# Side-chain edits to a minibinder against a bacterial cupin domain

The target was a bacterial cupin type-1 domain-containing protein.

Target sequence: MSGRLDGLRVERFFDDGTYPNSVLPLLLYEEALPRAQADAEAMEALFAANGWPPAWRASVFTYHHYHSTAHETLGVVRGSARLLLGGPEGREFDVEPGDVIVIPSGVAHRRLDSSGDFLVVGCYPPGQSWDLLRGEAGDRPTADHNIERVPLPRTDPVGGADGPLAKHWRVG

Starting binder sequence: MDYSKLSREEMFDELVELMREAYRGLGPEERAERFAQISEAAGKMDDEDIAILLAPLRAAVRNQRRNR

In silico complex, binder last:
Amino acid sequence: MSGRLDGLRVERFFDDGTYPNSVLPLLLYEEALPRAQADAEAMEALFAANGWPPAWRASVFTYHHYHSTAHETLGVVRGSARLLLGGPEGREFDVEPGDVIVIPSGVAHRRLDSSGDFLVVGCYPPGQSWDLLRGEAGDRPTADHNIERVPLPRTDPVGGADGPLAKHWRVG
Amino acid sequence: MDYSKLSREEMFDELVELMREAYRGLGPEERAERFAQISEAAGKMDDEDIAILLAPLRAAVRNQRRNR
């Protein structure tokens, strides 16, 4: 199963001293599902069909955070939000139903604002167990070692086995 | 989802119970590390963010029950 790939944006966020971010780019698929059809069940079916078993439905934390032990995919399924990706020096993105964000391990993210009904489906590659880091003293360099060792996913959550993730998440 | 129905104390009680169940399959060292990291992070969160944190843990426990 493939979502729409023509809205792909590739965004890079580098180590800012506090937040390691990643050498891997964040992938933002604008309208991976058509907005009128992008409910939670449709998003879960897309991710599951592409080897990213859906884990949860919720919002996004209001604090800068990252996961050093897992990659994360978020699919917007209701409402809207403004997200700050890449830490305090990062970039703001307005997101709407149908948008999908593939967040490499290490890339900081937070919600700045949202509609009251904002909802995402979140998922992780099979076998990856997430931690939760907020950029505290002592998080690094252990976080950096973890980030380097997180396996690349086998498939793109939107495009499947032939999707753009493998091209963009190439090491070397 | 209503992230504000539980008191902060009730949310922390649930968080501990969910982590105990969700991390059952991890080795002892990794389990202890995850408990410590998540508990410390949650202690600094406001109630809305704690409620958001509960969602992935509830899902993890549900998935384990289906696979047992």
């Amino acid at each position: 199963m493939s979502g729409r790939l023509d809205g792909l944006r590739v965004e890079r966020f580098f180590d800012d001293g506090t937040y390691p971010n990643s050498v891997l780019p964040l992938l933002l698929y604008e309208e991976a599902l058509p907005r009128a059809q992008a409910d939670a069940e449709a998003m879960e079916a897309l991710f599951a069909a592409n080897g990213w078993p859906p884990a949860w439905r919720a919002s996004v934390f209001t604090y800068h955070h990252y996961h050093s032990t897992a990659h994360e995919t978020l699919g917007v399924v209701r409402g809207s939000a403004r997200l700050l990706l890449g830490g305090p020096e990062g970039r703001e993105f307005d997101v709407e139903p149908g948008d999908v964000i593939v967040i490499p391990s290490g890339v900081a993210h937070r919600r700045l604002d949202s509609s009251g009904d904002f909802l995402v489906v979140g998922c992780y590659p099979p076998g990856q167990s997430w931690d939760l880091l907020r950029g505290e003293a002592g998080d690094r360099p252990t976080a950096d070692h973890n980030i380097e060792r997180v396996p690349l996913p086998r498939t793109d959550p939107v495009g499947g086995a032939d999707g753009p993730l493998a091209k963009h998440w190439r090491v070397g | 989802m209503d992230y504000s129905k539980l008191s902060r104390e009730e949310m922390f009680d649930e968080l501990v119970e969910l982590m105990r169940e969700a991390y059952r399959g991890l080795g002892p060292e990794e389990r202890a590390e995850r408990f410590a990291q998540i508990s410390e992070a949650a202690g600094k969160m406001d109630d809305e963010d704690i409620a958001i944190l509960l969602a992935p843990l509830r899902a993890a426990v549900r998935n384990q029950r289906r696979n047992r």

All structures and binding outcomes described here were predicted by computer, and none was measured.

## Helix 3 and the target surface from Trp56 to Phe61

The first design introduced p.Ala55Leu into helix 3 of the binder, and binding was expected to increase relative to the starting sequence. The alanine had only grazed the target's strand residues Trp56, Arg57 and Ala58, whereas leucine packed against Ala58. In helix 2, binder Gln37 also gained a hydrogen bond to the backbone of target Leu132. The longer nonpolar side chain probably bridged a gap that a methyl group could not. This design became the reference, the best so far and the basis for further edits.

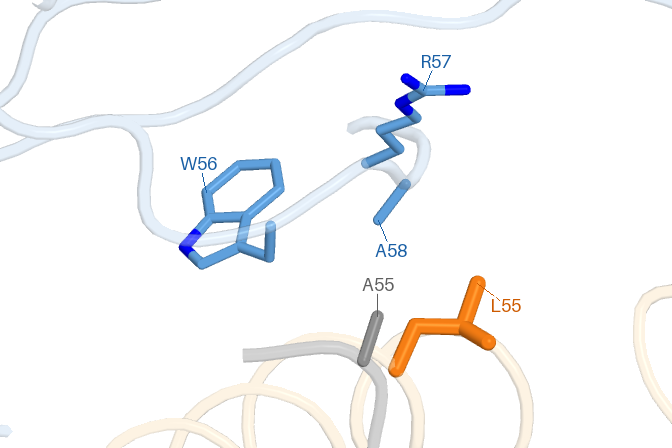
The p.Ala55Leu edit beside target Trp56, Arg57 and Ala58, with the old side chain in gray, the new one in orange and target residues in blue. The close-ups each come from a single predicted structure, whose polar contacts are dashed; only those that persist from model to model count as bonds in the text.

For p.Ile52Val, about a turn earlier in the same helix, the binding prediction was a loss. Both side chains rested against target Ser59 and Phe61, so no change of partners explained the result. Valine is one carbon shorter and may have filled the space less completely. Ile52 was retained.

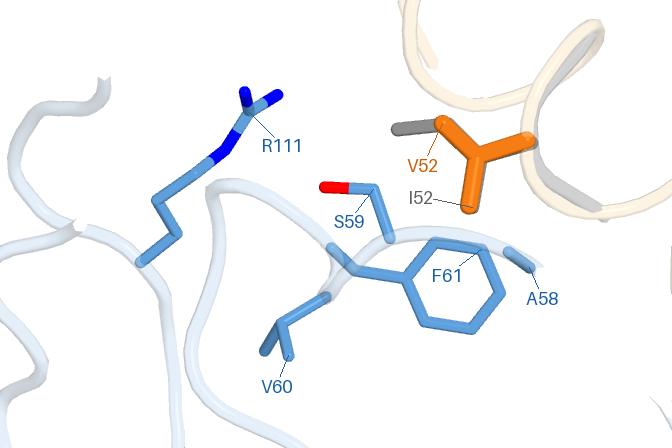
The p.Ile52Val edit with target Ala58, Ser59, Val60, Phe61 and Arg111.

## Helix 2, the N-terminus and the start of helix 3

The p.Ile38Gln design, edited in helix 2, was predicted to perform worse than the reference. Isoleucine had packed against target Leu132, but glutamine found no lasting partner. The binder also lost the hydrogen bonds from Arg34 and Gln37 to the backbone of target Trp130 and Leu132, respectively, and the packing of its Met45 against target Phe61. A polar amide suits a leucine surface poorly, and the wider losses suggested that Ile38 helped to seat the helix. The edit was discarded.

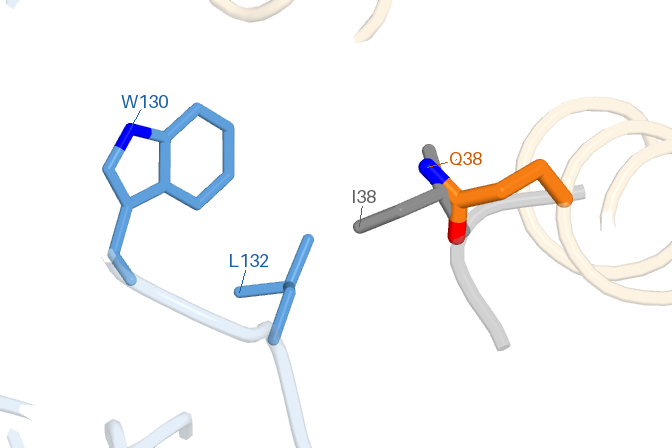
The p.Ile38Gln edit with target Trp130 and Leu132.

With p.Met1Gln at the N-terminus, the binder's modelled hold was neither tighter nor looser. Methionine had only brushed target Ser59, Arg111 and Gly116, and glutamine made no persistent contact. Those glancing interactions evidently contributed little, and the reference stood.

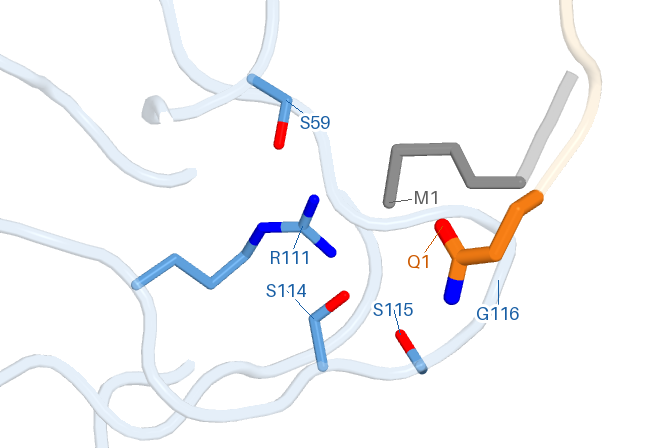
The p.Met1Gln edit with target Ser59, Arg111, Ser114, Ser115 and Gly116.

When p.Arg34Trp, p.Ala41Glu, p.Met45Trp and p.Glu48Gln were combined, binding was expected to fall far below that of the reference. In helix 2, Arg34 had hydrogen-bonded to target Ser129 and the backbone of Trp130, while Ala41 had packed against Leu132. The binder's loop residue Met45 had lain on target Phe61 and Tyr63, and Glu48 in helix 3 had formed a salt bridge with target Arg111. The variant could not be placed reliably on the target, leaving its contacts unknown. Added bulk or lost charges might have been responsible, but no edit could be singled out, and the set was rejected.

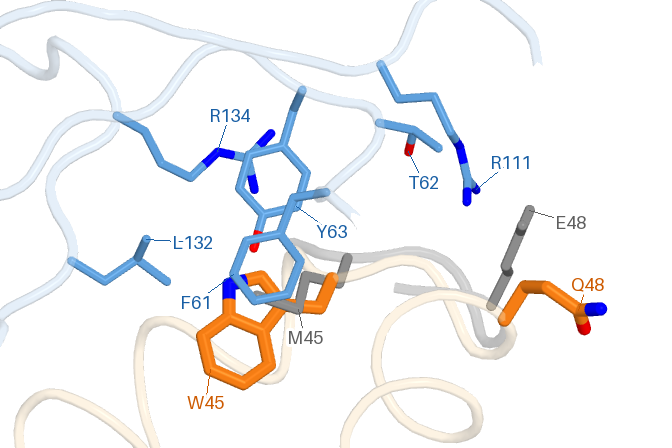
The p.Met45Trp and p.Glu48Gln edits with target Phe61, Thr62, Tyr63, Arg111, Leu132 and Arg134.

The prediction for p.Met1Lys was essentially no change in binding. Like glutamine, lysine gave up the methionine's faint contacts without forming stable ones of its own. Nonpolar, polar and charged side chains thus all appeared acceptable at this terminus, and Met1 stayed.

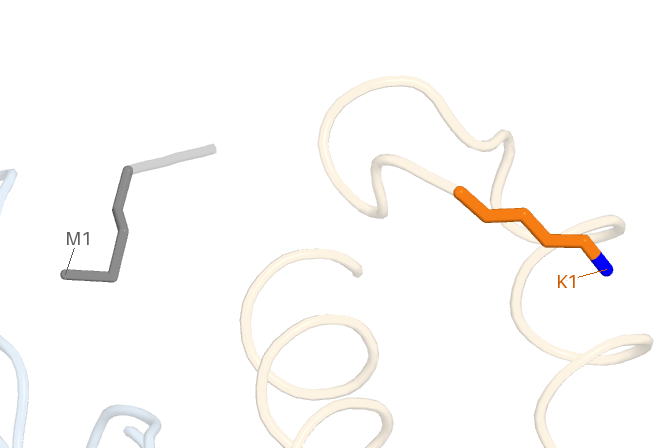
The p.Met1Lys edit, with the old binder laid onto the new pose and no target residue near enough to be drawn.

Carrying p.Glu48Trp alone, the next design was predicted to perform far worse than the reference. Its binding geometry was too uncertain to interpret. Tryptophan could not reproduce the glutamate's salt bridge to target Arg111, and its large ring may also have crowded the site. The result showed that position 48 was sensitive, although it did not separate loss of charge from gain of bulk. Glu48 was kept.

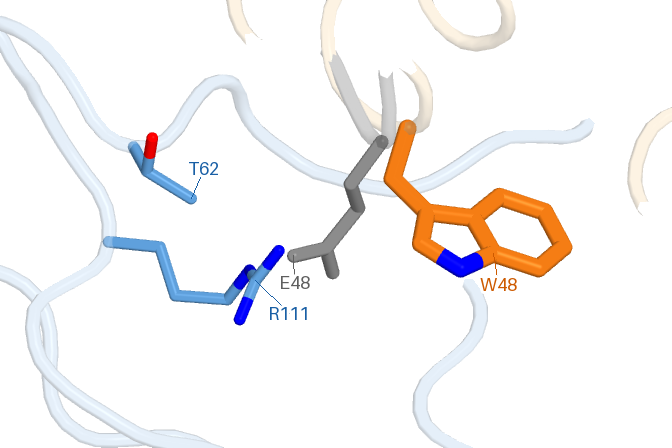
The p.Glu48Trp variant laid onto the earlier design's pose, with target Thr62 and Arg111.

Together, p.Tyr3Glu, p.Gln37Leu, p.Ala41Val and p.Leu53Tyr left the modelled hold much looser. Tyr3, in the binder's N-terminal loop, had packed against target Ser59 and hydrogen-bonded to the backbone of Phe118. Binder Gln37 had contacted target Leu132 and Leu133, including its backbone hydrogen bond, and Ala41 had also touched Leu132. Leu53, in helix 3, had sat against the target's Phe61 and Trp130. No dependable bound arrangement emerged for the variant. Tyrosine may have been too large or polar for that aromatic patch, but the other edits were possible causes too, and the reference was unchanged.

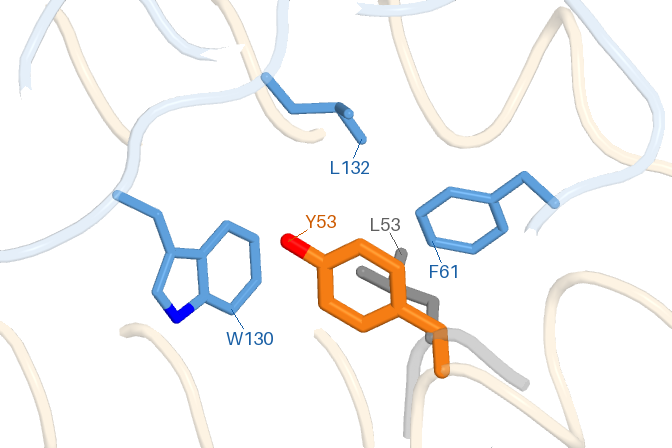
The p.Leu53Tyr edit, with the variant laid onto the earlier design's pose beside target Phe61, Trp130 and Leu132.

With p.Tyr3Phe, p.Ala41Val, p.Leu53Gln and p.Leu55Trp, binding was expected to decrease sharply. Again the binder's position on the target was unresolved. The edits removed the hydroxyl of Tyr3, placed a branched side chain near target Leu132, offered an amide to Phe61 and Trp130, and enlarged the residue facing Ala58. This design and the previous one both replaced Leu53, but both also changed Tyr3 and carried Val41, so the cause remained ambiguous. None of these edits was carried forward.

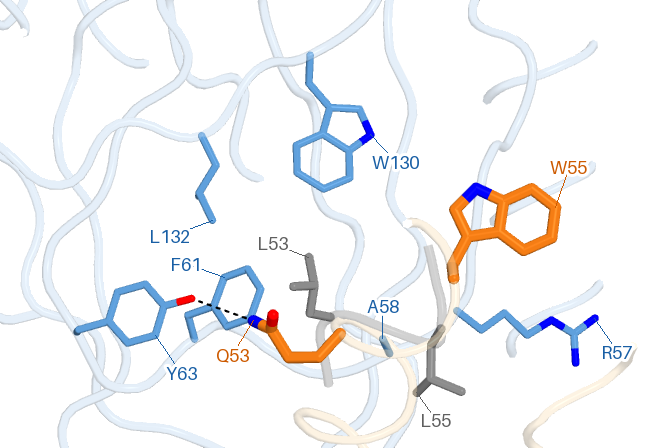
The p.Leu53Gln and p.Leu55Trp edits with target Arg57, Ala58, Phe61, Tyr63, Trp130 and Leu132.

## The C-terminus and the length of helix 3

For p.Arg68Ile, at the binder's C-terminus, predicted binding was about the same. Neither residue engaged the target consistently, which probably explained why exchanging a charged side chain for a hydrophobic one mattered so little. Arg68 remained in the reference.

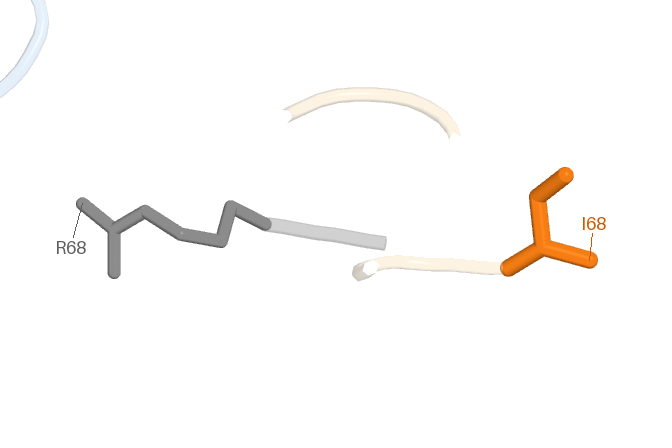
The p.Arg68Ile edit, with the old binder laid onto the new pose and no target residue within drawing range.

A design combining p.Asp49Leu, p.Ile52Val, p.Ala59Leu and p.Arg68Lys was predicted to perform far worse than the reference. Asp49, early in helix 3, had packed against the target loop of Phe61, Thr62 and Tyr63, hydrogen-bonding to both the side chain and backbone of Thr62. Binder Ala59 had touched target Trp56. The variant gave no trustworthy complex from which to read new contacts. A leucine side chain cannot form the aspartate's hydrogen bonds, and Val52 had already been unfavorable alone, so both were plausible contributors. The combination was dropped.

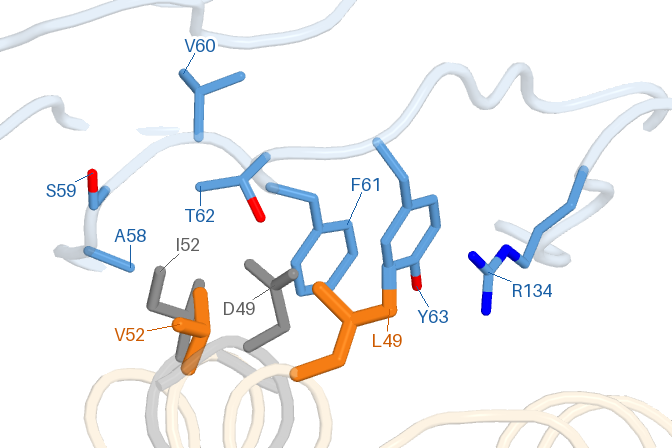
The p.Asp49Leu and p.Ile52Val edits with target Ala58, Ser59, Val60, Phe61, Thr62, Tyr63 and Arg134.

The p.Pro56Met edit in helix 3 made the modelled hold tighter. Proline had packed against target Trp56 and Trp130, and methionine kept both while also reaching Phe61. Further along the helix, binder Asn63 gained a hydrogen bond to the backbone of target Ala55. The flexible, sulfur-containing side chain probably fitted well among the aromatic rings, and removing a proline may also have made the helix more regular. This design, carrying Leu55 and Met56, became the reference.

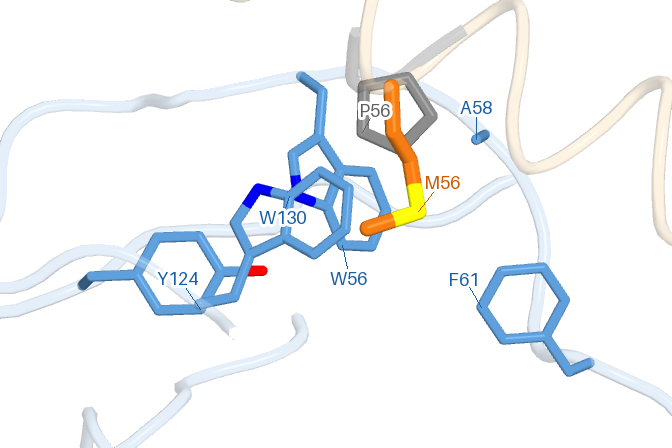
The p.Pro56Met edit with target Trp56, Ala58, Phe61, Tyr124 and Trp130.

Once p.Lys44Asp, p.Asp49Gln, p.Ala59Tyr and p.Asn63Met were introduced, binding was expected to drop steeply. Lys44, in helix 2, had formed a salt bridge with target Glu136 and a hydrogen bond through the backbone with Arg134. Aspartate paired with Arg134 instead, but brought a negative charge close to Glu136. Binder Gln49 preserved the aspartate's contacts, Tyr59 spread across target Ala55, Trp56 and Arg57, and Met63 lost the hydrogen bond to Ala55. Charge repulsion and that missing bond may have contributed, although the surviving contacts gave little sign of so large a decline. The design was set aside.

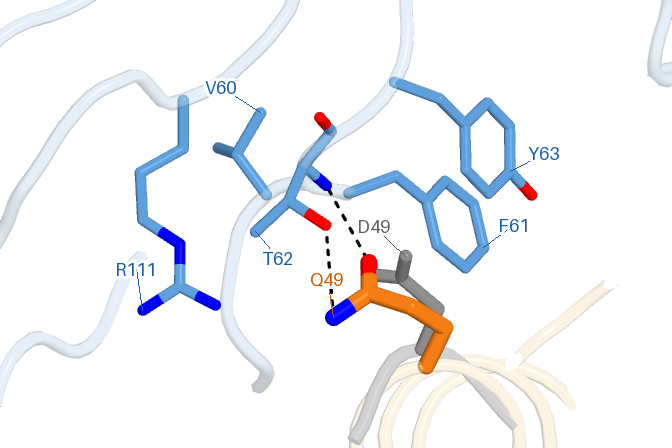
The p.Asp49Gln edit with target Val60, Phe61, Thr62, Tyr63 and Arg111.

## Contacts with the target's loops

For p.Leu26Arg, p.Gln37Met, p.Met45Val and p.Ala59Gly together, the binding prediction was no appreciable change. Binder position 26, in a loop, stayed clear of the target. Met37 traded the hydrogen bond to target Leu132 for packing against Trp130 and Asp131, Val45 kept Tyr63 but lost Phe61, and Gly59 only skimmed target Ala55 and Trp56. The target's Trp130 gained binder Ile38 as a partner while losing Leu53 and Leu57. Binder Arg62 formed a salt bridge with target Glu44, whereas binder Glu40 approached the like-charged Glu136. These gains and losses may have cancelled, and the reference was retained.

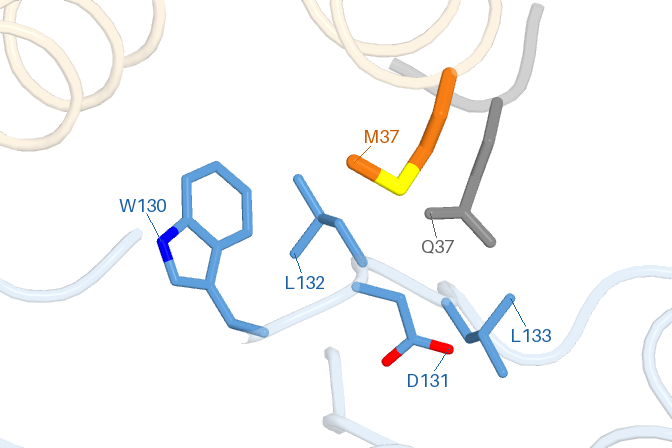
The p.Gln37Met edit with target Trp130, Asp131, Leu132 and Leu133.

The p.Asp49Glu design was predicted to perform far worse than the reference. Glutamate still touched target Phe61 and Tyr63 and hydrogen-bonded to the Thr62 side chain, but lost the packing against Thr62 and the bond to its backbone. New contacts from binder Arg34 to target Ser129, and from Asn63 to the backbone of target Pro54, evidently did not compensate. Since the charge was conserved, the extra methylene probably misplaced the carboxylate. Length alone was not a complete explanation, however, because the similarly long glutamine had kept these contacts, albeit in a design that also fared poorly. Asp49 was kept.

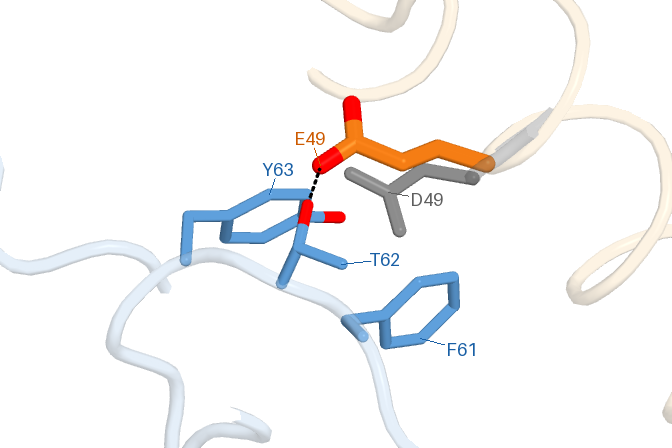
The p.Asp49Glu edit with target Phe61, Thr62 and Tyr63.

With p.Tyr23Trp, p.Leu26Tyr, p.Ala41Glu and p.Ala59Gly, the modelled hold became tighter. Position 23, in binder helix 1, made no lasting target contact before or after, and Tyr26 only grazed target Ser129. Glu41 kept the alanine's packing against target Leu132 and added packing and a salt bridge with Arg134, despite lying near the negative Glu136. Gly59 reduced the packing on target Trp56 to a light touch. Elsewhere, binder Ile38 came to rest on target Trp130, while Arg34 lost its bond to that residue's backbone. The new salt bridge was an attractive explanation, but Glu41 was never tested alone and had also appeared in an earlier, strongly disfavored combination. All four edits were adopted.

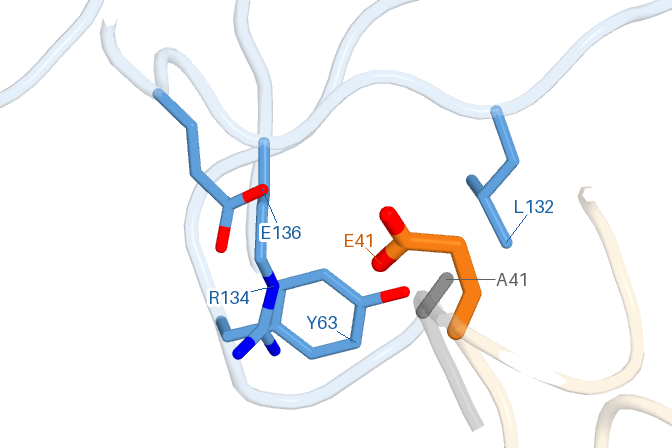
The p.Ala41Glu edit with target Tyr63, Leu132, Arg134 and Glu136.

## The resulting interface

The best design overall carried p.Tyr23Trp, p.Leu26Tyr, p.Ala41Glu, p.Ala55Leu, p.Pro56Met and p.Ala59Gly. It was predicted to bind far better than the starting sequence, and its interface was modelled with confidence.

Final binder sequence: MDYSKLSREEMFDELVELMREAWRGYGPEERAERFAQISEEAGKMDDEDIAILLLMLRGAVRNQRRNR

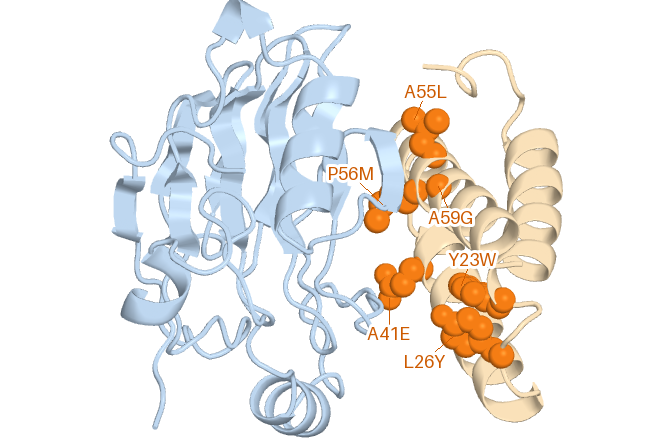
The whole final complex, with the target in pale blue, the binder in pale orange and side chains differing from the start as orange spheres.

The predictions favored a nonpolar binder face covering the target's Trp56, Ala58, Phe61 and Trp130. Single edits supported leucine over alanine at position 55, methionine over proline at 56, isoleucine over valine at 52 and isoleucine over glutamine at 38. Binder Met45, Leu53 and Leu57 completed this face, although their individual importance was not established.

Around it, the predictions favored precisely placed polar groups, above all Asp49 against target Thr62 and Glu48 opposite target Arg111. Binder Glu41 and Lys44 complemented target Arg134 and Glu136, while Gln37 and Asn63 hydrogen-bonded to the target backbone, though none of these was edited in isolation. The terminal positions, 1 and 68, appeared to offer little. On the computed evidence, the changes to avoid were shortening Ile52, making position 38 polar, putting a bulky aromatic in place of Glu48, and replacing Asp49, even with glutamate.